Antibody variants against a Colwelliaceae PBP domain-containing protein

The target is a PBP domain-containing protein from Colwelliaceae, or possibly one domain of it. The site is mostly helices and loops, with arginines and lysines set among hydrophobic side chains.

Target sequence: MVNPSVEHTKLSKLELRRIFSKRITRWPDGQPIVVFVLASNNPIHQRFSKEILKIFPYQLDRIWNKMIFSGVGSAPIVVKDLETLLAEVKNTPGAIGYGENIAEQGGLHVIEIIN

Starting antibody Fv: VH: EVQLVESGGGLVQPGGSLRLSCAASGFWFSDYGMNWVRQAPGKGLEWVGEIKNEAEDYTTHYAESVKGRFTISRDDSKNSLYLQMNSLKTEDTAVYYCARADDPFFDQPDSPGNMGPWGQGTTVTVSS VL: DIVMTQTPLSLSVTPGQPASISCKSSQSLRDRWLFNLLNWVLQKPGQSPQRLIYEASKRDSGVPDRFSGSGSGTDFTLKISRVEAEDVGVYYCMQTYDLYTFGQGTKLEIK

The predicted pose of the binder on its target:
């Protein structure tokens, strides 16, 4: 799911992996992507990482740590719970995050995952 | 230091089979997709196929010229990549390279994946 | 299936002179994220291939700045501003838009 300022609502699994690994840091229109995640030990994060991104949580951590040590860009913003994650995505232009059992709400766009 | 070493090449008759191996060291082999690329004598490079990592379910893709005859596999516990070649033809004569996929998860931000580093190659000759 | 066409296929250059190699694709290699998914690869005599340029214009680590790539969409160019003896070999463009396809190669020789 993304902030309504994001024009693109269809993303492939490959594109999602590039976004969450910070391999891509801007939307096609040039707007910065702001990535919100839960802690790596959170079950919702682990399911998202394995089932949607098709990457193990420890591999994501390794990618983010390498990026921090290299000084190129920044790790995703870690928030304490799903409620906070949804709120941050609603209030942050260019933001993307995830969740489970999310009813459609004003202020959020749900991404259609394409192949 | 990243190293890829191919082996298993040799002389084989048309219709025969051969299994190539690629031994990897100096990096986390299990995190990367892998490729096979070949080069016929005096010719250019030709991509043969790829195998993805475990997180991508070891998915394989093949060039049309080898589809149905070649099978790529890997054993992450042995840091090894394999190419099983069946129903070999004279046009399969080439030097075969293994190459690491440039993993979009482990390289510079905003850089799409590509191919390299490469091994030294192993020679396959298919002739009667 | 994407066809990659290189010109020239062979090039003989006096040391210190520039060289230019063209690569054309049968379809655009520009993705919706505006990346040009084209690499340049060099195979020196007796050696394995090595990457020179990625994303059409970005030099790989350790590649001298006399190498430059340009182009977008379907038309790409590799330039060597001053050819040196160590630059001999076969240069390939390679698309990474849909799997992988190499051009025919351009053999660079010193005159």
């Amino acid at each position: 799911m993304v902030n309504p300022s994001v024009e693109h609502t269809k993303l492939s699994k490959l594109e999602l992996r590039r976004i969450f690994s910070k391999r891509i840091t801007r939307w096609p229109d040039g707007q910065p992507i702001v990535v919100f995640v839960l802690a790596s030990n959170n079950p919702i994060h682990q399911r998202f990482s394995k089932e949607i991104l098709k990457i193990f949580p420890y591999q994501l951590d390794r990618i983010w740590n390498k990026m921090i040590f290299s000084g190129v860009g920044s790790a995703p913003i870690v928030v304490k719970d799903l409620e906070t994650l949804l709120a941050e995505v609603k209030n942050t232009p260019g933001a993307i995050g995830y969740g489970e059992n999310i009813a459609e709400q004003g202020g959020l766009h749900v991404i259609e995952i394409i192949n | 230091e990243v190293q890829l070493v191919e082996s298993g090449g040799g002389l084989v008759q048309p219709g025969g089979s051969l299994r190539l191996s690629c031994a990897a060291s100096g990096f986390w082999f299990s995190d990367y997709g892998m490729n096979w690329v070949r080069q016929a004598p005096g010719k250019g490079l030709e991509w043969v196929g790829e195998i993805k990592n475990e997180a991508e379910d070891y998915t394989t893709h093949y060039a049309e010229s080898v589809k149905g005859r070649f099978t790529i596999s890997r054993d992450d516990s042995k840091n090894s990549l394999y190419l099983q070649m069946n129903s070999l033809k004279t046009e399969d004569t080439a030097v075969y390279y293994c190459a690491r996929a440039d993993d979009p998860f482990f390289d510079q931000p905003d850089s799409p994946g590509n191919m390299g580093p490469w091994g030294q190659g192993t020679t396959v000759t298919v002739s009667s | 299936d994407i066809v990659m066409t290189q010109t020239p296929l062979s090039l003989s250059v006096t040391p210190g002179q520039p060289a230019s190699i063209s690569c054309k694709s049968s379809q655009s290699l520009r993705d919706r994220w505006l990346f040009n998914l084209l690499n340049w690869v060099l195979q020196k005599p007796g050696q394995s291939p090595q990457r020179l340029i990625y994303e059409a214009s970005k030099r790989d680590s350790g590649v001298p700045d006399r190498f430059s790539g340009s182009g977008s969409g379907t038309d790409f160019t590799l330039k060597i501003s001053r050819v040196e003896a160590e630059d001999v070999g076969v240069y390939y463009c390679m698309q990474t838009y849909d799997l992988y396809t190499f051009g025919q190669g351009t053999k660079l020789e010193i005159k």

H: and L: mark the binder's heavy and light chains, and residues without a prefix are the target's. Numbering runs sequentially along each chain. All structures and binding outcomes here are computer predictions, not measurements. Each round edits the working design, the best one so far, and is judged against it.

Round 1. Q: What does H:Q108P in CDR-H3 do? A: Predicted affinity increases greatly, and the edit enters the working design. The glutamine only grazes R23, whereas the proline's backbone hydrogen-bonds to it. Proline restricts backbone motion, so it may hold the loop in a shape that suits the site.

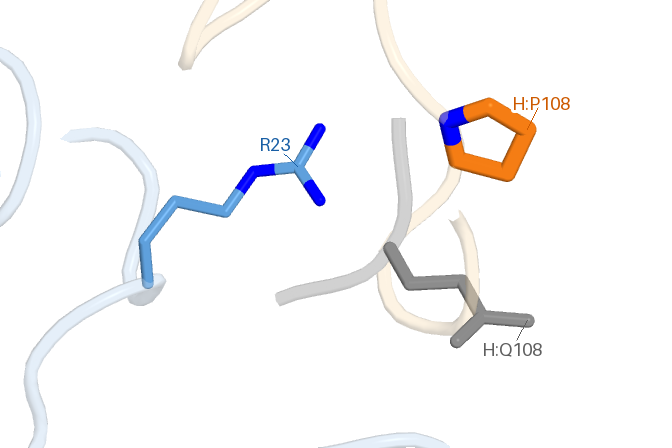
H:Q108P beside R23, with the old binder laid onto the new pose, the old side chain gray, the new one orange and the target blue. The close-ups each come from a single predicted structure, whose polar contacts are dashed; the discussion ignores those that don't recur across predictions.

Round 2. Q: How does H:F106Y, adding a hydroxyl in CDR-H3, fare? A: The variant is expected to be a weaker binder and is set aside. Phenylalanine rests against I55, Q59 and I63; tyrosine keeps only Q59, and H:P104 loses R18. The polar hydroxyl probably fits poorly near the isoleucines.

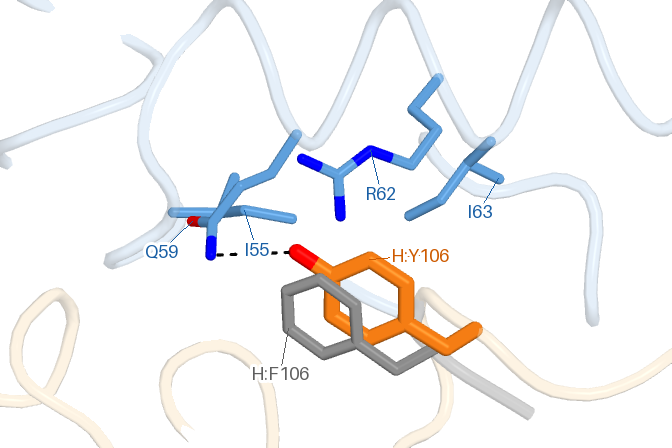
H:F106Y with target residues I55, Q59, R62 and I63.

Round 3. Q: What follows from H:F105M and H:P109H, both in CDR-H3? A: Predicted affinity decreases sharply, so neither is kept. H:F105 sits among R17, S21, L53, I55, L60 and I63, while H:P109 brushes R23. The variant cannot be placed reliably on the target. Either edit could add unwelcome flexibility, but their effects cannot be separated.

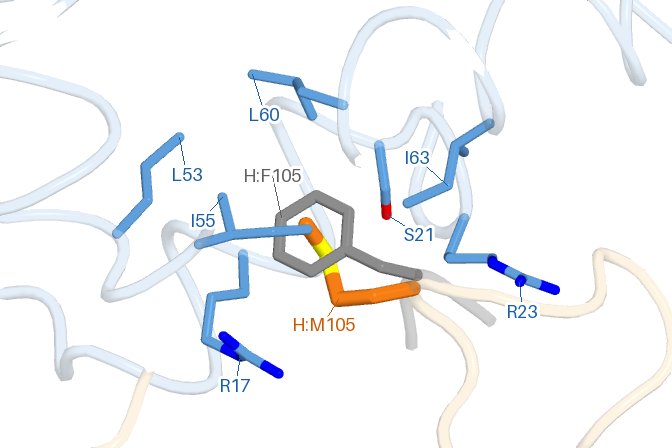
H:F105M with target residues R17, S21, R23, L53, I55, L60 and I63.

Round 4. Q: What about H:A55K with H:E56W in CDR-H2? A: The pair is predicted to be very damaging and is dropped. H:A55 lies against I55 and F56, and H:E56 forms a salt bridge with R17. No dependable complex emerges after the edits. Adding bulk and a positive charge while removing an acid plausibly suits this basic surface badly.

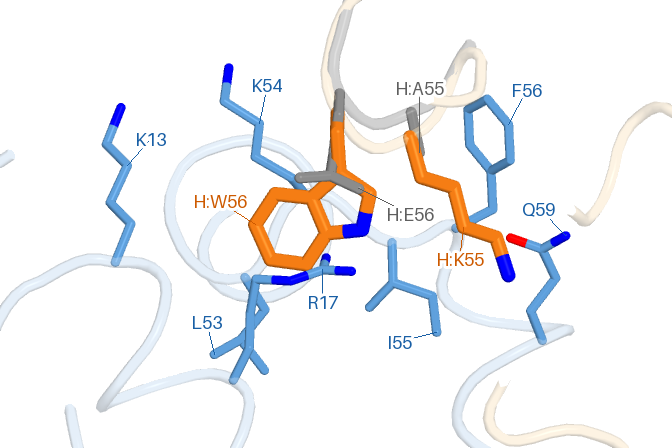
H:A55K and H:E56W laid onto the earlier design's pose, with K13, R17, L53, K54, I55, F56 and Q59.

Round 5. Q: And H:A55Q alone? A: This is expected to be a much weaker binder, so alanine stays. Even a neutral replacement leaves the binding geometry uncertain. The likely reading, consistent with the lysine variant, is that the spot against I55 and F56 suits a small nonpolar side chain better than a long polar one.

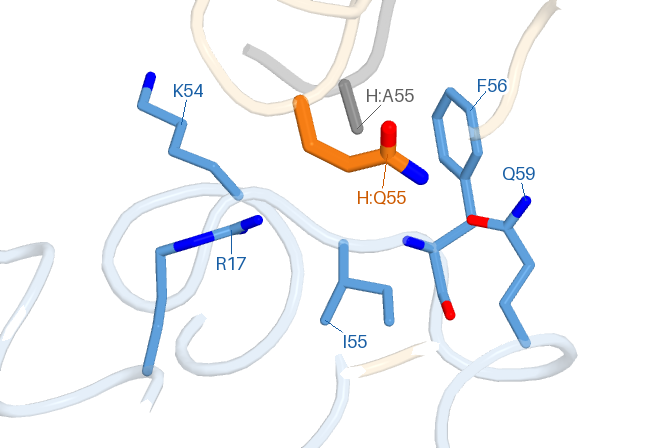
H:A55Q laid onto the earlier design's pose, with R17, K54, I55, F56 and Q59.

Round 6. Q: What happens with H:D31L in CDR-H1? A: Predicted affinity decreases, and the edit is discarded. Aspartate hydrogen-bonds to Q59 and pairs with the charge of R62. Leucine can do neither and leans on I55 as the binder shifts. H:W28 picks up Q59 and R62, H:A55 trades I55 and F56 for K54, and H:E54 loses F56. The new packing apparently fails to repay these losses.

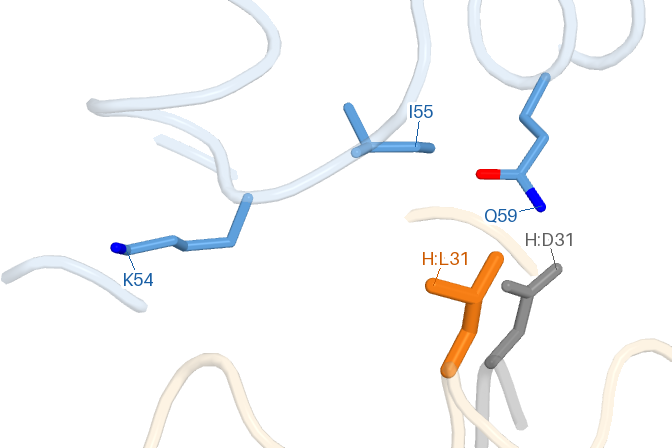
H:D31L with K54, I55 and Q59, the old binder laid onto the new pose.

Round 7. Q: How do H:E54M in CDR-H2 and H:D107K in CDR-H3 fare? A: They are predicted to be highly damaging and are left behind. Beforehand, H:E54 touches F56 and the H:D107 backbone hydrogen-bonds to R23; afterward, there is no trustworthy placement. Lysine near R23 may be repelled, though neither edit is tested alone.

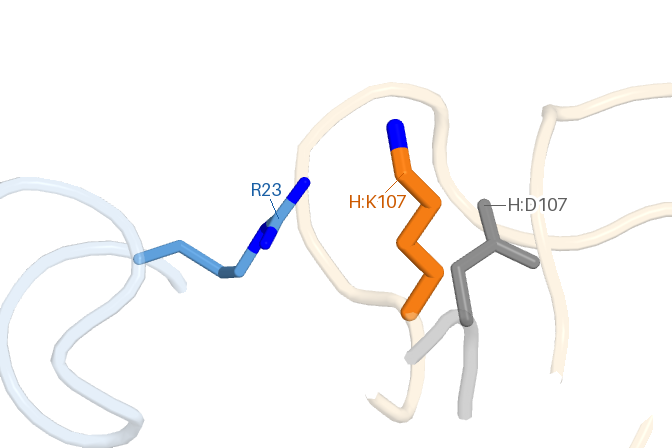
H:D107K beside target residue R23.

Round 8. Q: What does H:F106L do in CDR-H3? A: Predicted affinity decreases, so phenylalanine remains. Leucine merely skims Q59 and R62, giving up the ring's packing against I55, Q59 and I63. Together with the tyrosine result, this suggests that both shape and nonpolar character matter here.

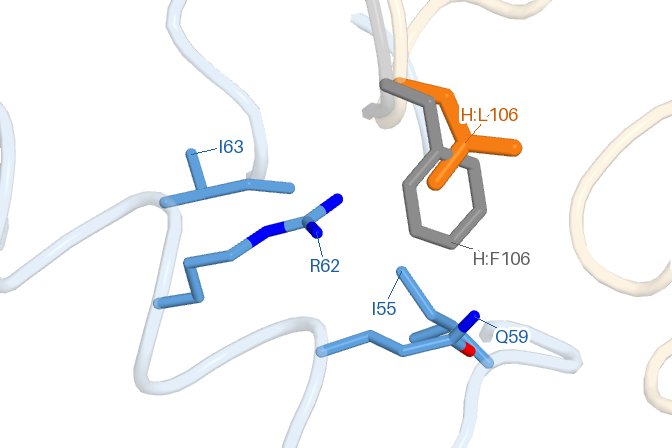
H:F106L with target residues I55, Q59, R62 and I63.

Round 9. Q: What comes of H:W28I in CDR-H1 with L:R32G in CDR-L1? A: The variant is expected to be a stronger binder and becomes the working design. H:I28 grazes R62, where tryptophan has no stable contact. Glycine gives up the arginine's salt bridge to E15 and hydrogen bond to the K10 backbone, and heavy-chain salt bridges from H:D57 to K54 and H:D103 to R17 also go. In return, L:D31 bonds to S12, while L:W33 gains H8 and a backbone hydrogen bond to E15. Glycine may let its neighbors settle better, but either edit could be responsible.

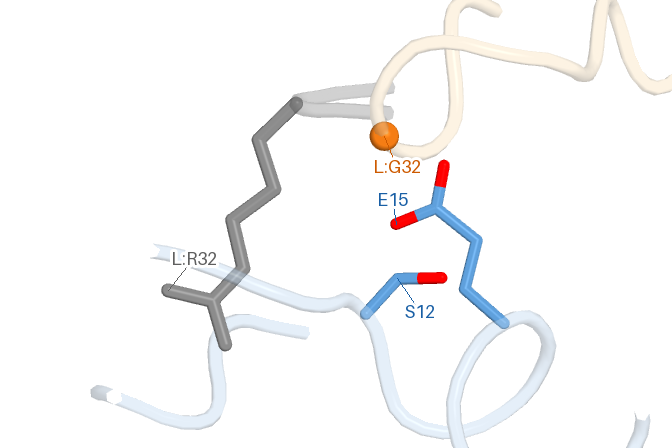
L:R32G with S12 and E15, the old binder laid onto the new pose.

Round 10. Q: What about H:D57W in CDR-H2 with L:W33R in CDR-L1? A: Predicted affinity decreases steeply, and both are rejected. H:D57 has only marginal contact with K54, but L:W33 spreads across H8, E15, I24, W27 and P28. Losing that broad ring is a plausible cause, although the variant yields no reliable structure to check.

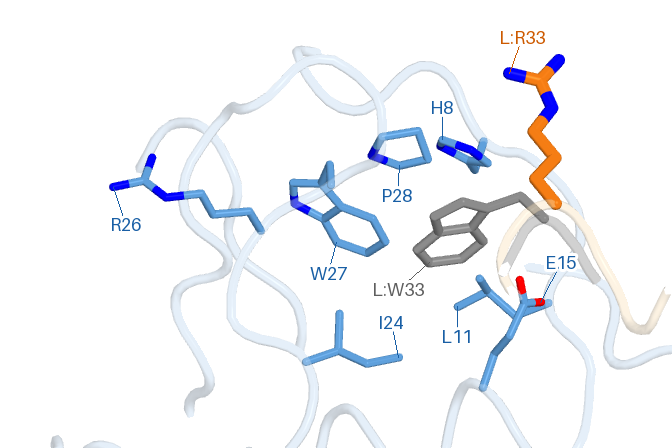
L:W33R with target residues H8, L11, E15, I24, R26, W27 and P28.

Round 11. Q: How does CDR-L1 respond to L:W33S and L:F35K? A: The combination is predicted to be damaging and is not adopted. Serine scarcely reaches the surface that tryptophan covers. L:F35 contacts L14, E15 and I24; lysine retains I24 but puts a positive charge near R18. L:L34 gains P28 yet loses its backbone bond to E15. Lost packing and repulsion may both contribute.

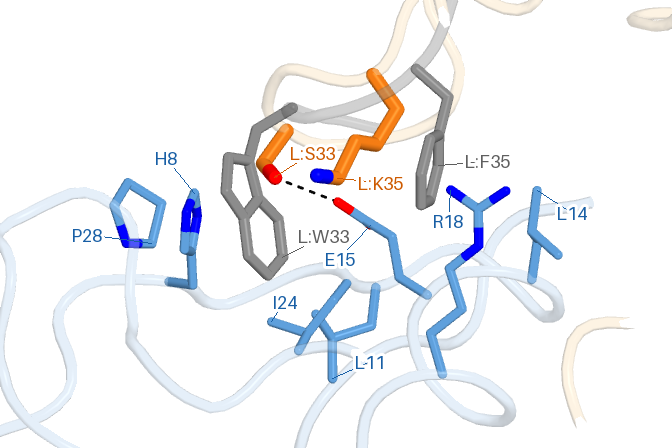
L:W33S and L:F35K with H8, L11, L14, E15, R18, I24 and P28.

Round 12. Q: What do H:P109Y in CDR-H3 and L:F35Y in CDR-L1 bring? A: A weaker binder is expected, so the working design stands. H:Y109 lacks even the proline's faint contact with R23. L:Y35 keeps L14 and hydrogen-bonds to R18 but leaves E15 and I24, while R17 switches its salt bridge from H:E56 to H:D103. These mixed changes point to no single cause.

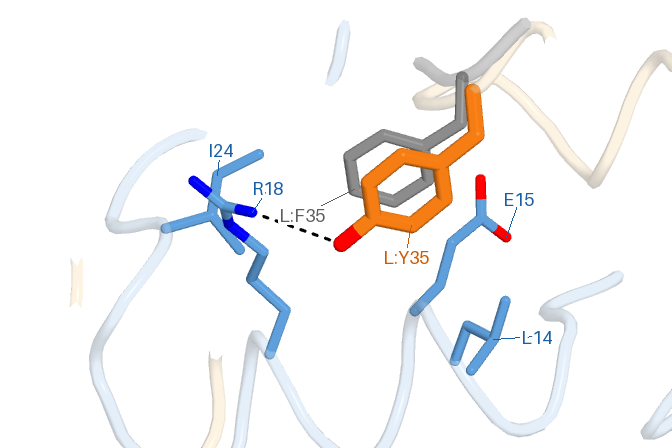
L:F35Y with target residues L14, E15, R18 and I24.

Round 13. Q: What results from H:D31H in CDR-H1 with H:P108Q in CDR-H3? A: There is a large decrease in predicted affinity, and neither edit stays. Histidine removes the acid that engages Q59 and R62, and glutamine undoes the proline near R23. The variant's placement is unresolved, but rounds 1 and 6 suggest that both edits carry a cost.

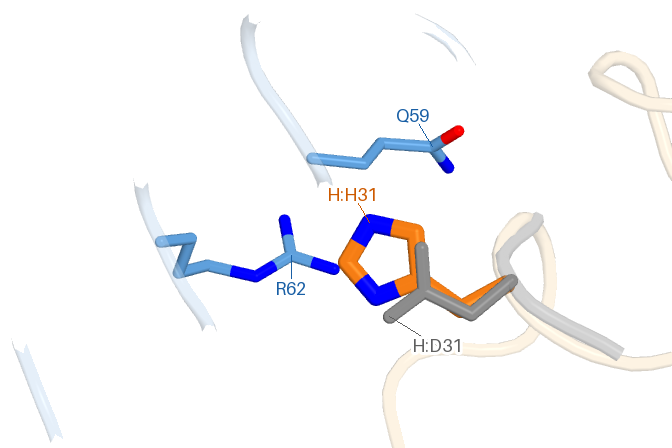
H:D31H laid onto the earlier design's pose, with Q59 and R62.

Round 14. Q: How do H:F105V in CDR-H3 and L:Y97T in CDR-L3 fare? A: The pair is predicted to be advantageous and joins the working design. Valine keeps R17, S21, I63 and the backbone bond to R23, exchanging L53, I55 and L60 for R18. L:T97 loses the tyrosine's glancing contact with N115. Elsewhere, H:I28 settles against R62, H:P109 reaches K66, and H:D103 replaces H:E56 as the partner of R17, though H:P104 loses L14 and R17. The smaller residue may let CDR-H3 reseat, but the credit belongs to the pair.

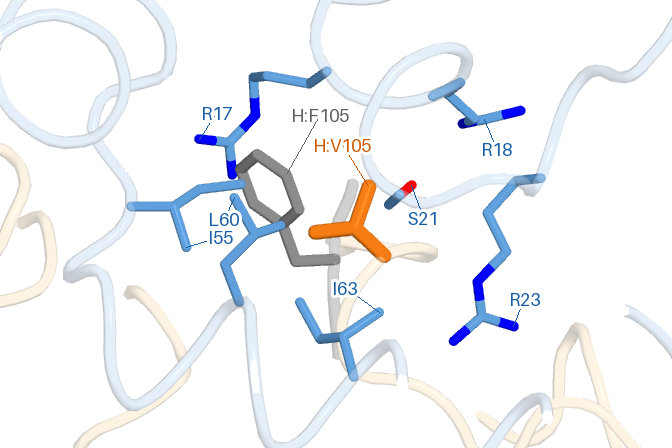
H:F105V with target residues R17, R18, S21, R23, I55, L60 and I63.

Round 15. Q: What happens with H:V105W and H:F106T in CDR-H3? A: Predicted affinity decreases, and both are dropped. Tryptophan reaches L53, I55 and L60 but loses R18 and the backbone bond to R23. Threonine gives up Q59 and I63, and the contacts that H:I28, H:D103 and H:P109 gain in round 14 disappear. Losing H:F106 could account for this, given rounds 2 and 8, so the tryptophan's own effect is unclear.

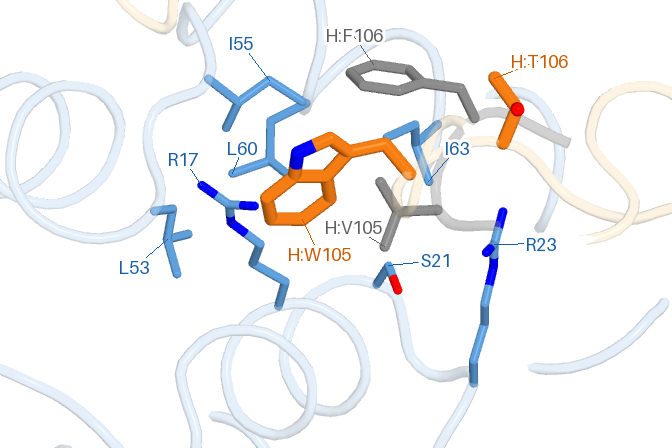
H:V105W and H:F106T with R17, S21, R23, L53, I55, L60 and I63.

Round 16. Q: What about L:G32H with L:F35W in CDR-L1? A: This variant is expected to bind more weakly and is set aside. Histidine hydrogen-bonds to E15 and the K10 backbone and lies against I114, where glycine makes only light contact. Tryptophan keeps R18 and I24 but loses E15. Meanwhile, L:D31 comes close to the like-charged E15, and H:P109 leaves K66 and M67. These costs may outweigh the added hydrogen bonds.

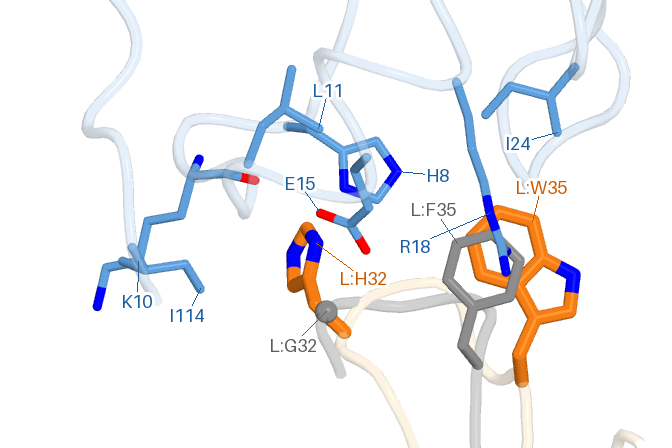
L:G32H and L:F35W with H8, K10, L11, E15, R18, I24 and I114.

Round 17. Q: What do H:D103W and H:F106L do in CDR-H3? A: They are predicted to be severely damaging and are not kept. Tryptophan trades the R17 salt bridge for packing against I55 and Q59, while leucine holds I63 but loses Q59. H:E56 regains R17, yet H:P104 and H:V105 both leave R18. The leucine alone is unfavorable in round 8, and removing the aspartate may deepen the loss.

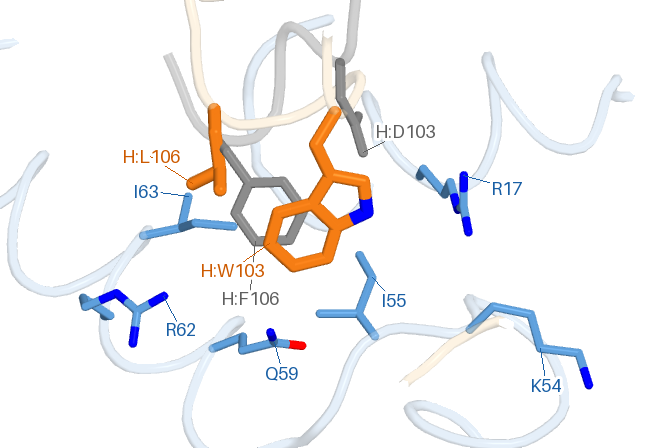
H:D103W and H:F106L with R17, K54, I55, Q59, R62 and I63.

The best design overall comes from round 14. It carries H:W28I, H:F105V, H:Q108P, L:R32G and L:Y97T, has a confidently modelled interface, and is expected to be a much stronger binder than the start.

Final sequence: VH: EVQLVESGGGLVQPGGSLRLSCAASGFIFSDYGMNWVRQAPGKGLEWVGEIKNEAEDYTTHYAESVKGRFTISRDDSKNSLYLQMNSLKTEDTAVYYCARADDPVFDPPDSPGNMGPWGQGTTVTVSS VL: DIVMTQTPLSLSVTPGQPASISCKSSQSLRDGWLFNLLNWVLQKPGQSPQRLIYEASKRDSGVPDRFSGSGSGTDFTLKISRVEAEDVGVYYCMQTTDLYTFGQGTKLEIK

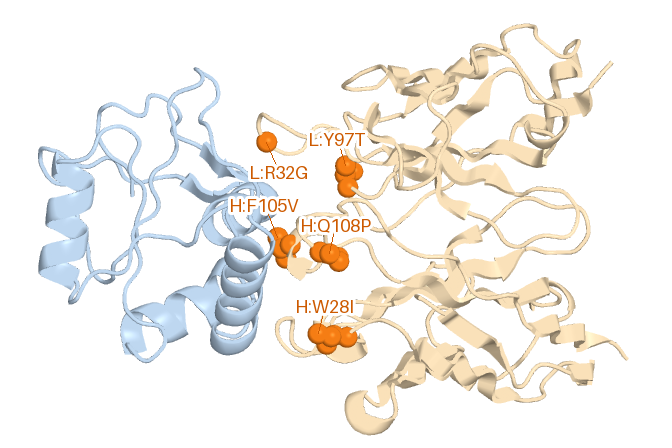
The whole final complex, with the target pale blue, the binder pale orange and side chains that differ from the start as orange spheres.

Against this target, the predictions favor acids facing the basic residues: H:D31 at R62, H:D103 at R17, H:E56 at K13, H:D57 at K54 and L:E55 at R18. Of these, only H:D31 is tested alone. In CDR-H3 they favor proline at H:108, phenylalanine at H:106 against Q59 and I63, and backbone hydrogen bonds to R23. A hydrophobic residue at H:105 covers S21 and I63, and valine suffices in the best design. H:A55 appears best left small against I55 and F56.

On the light chain, where the evidence comes from paired edits, the predictions favor the aromatic L:W33 and L:F35 around E15 and I24, with glycine at L:32. Across the interface, they argue against long polar side chains at H:55, replacing H:F106 or L:W33 and, more tentatively, adding positive charge near R18 or R23.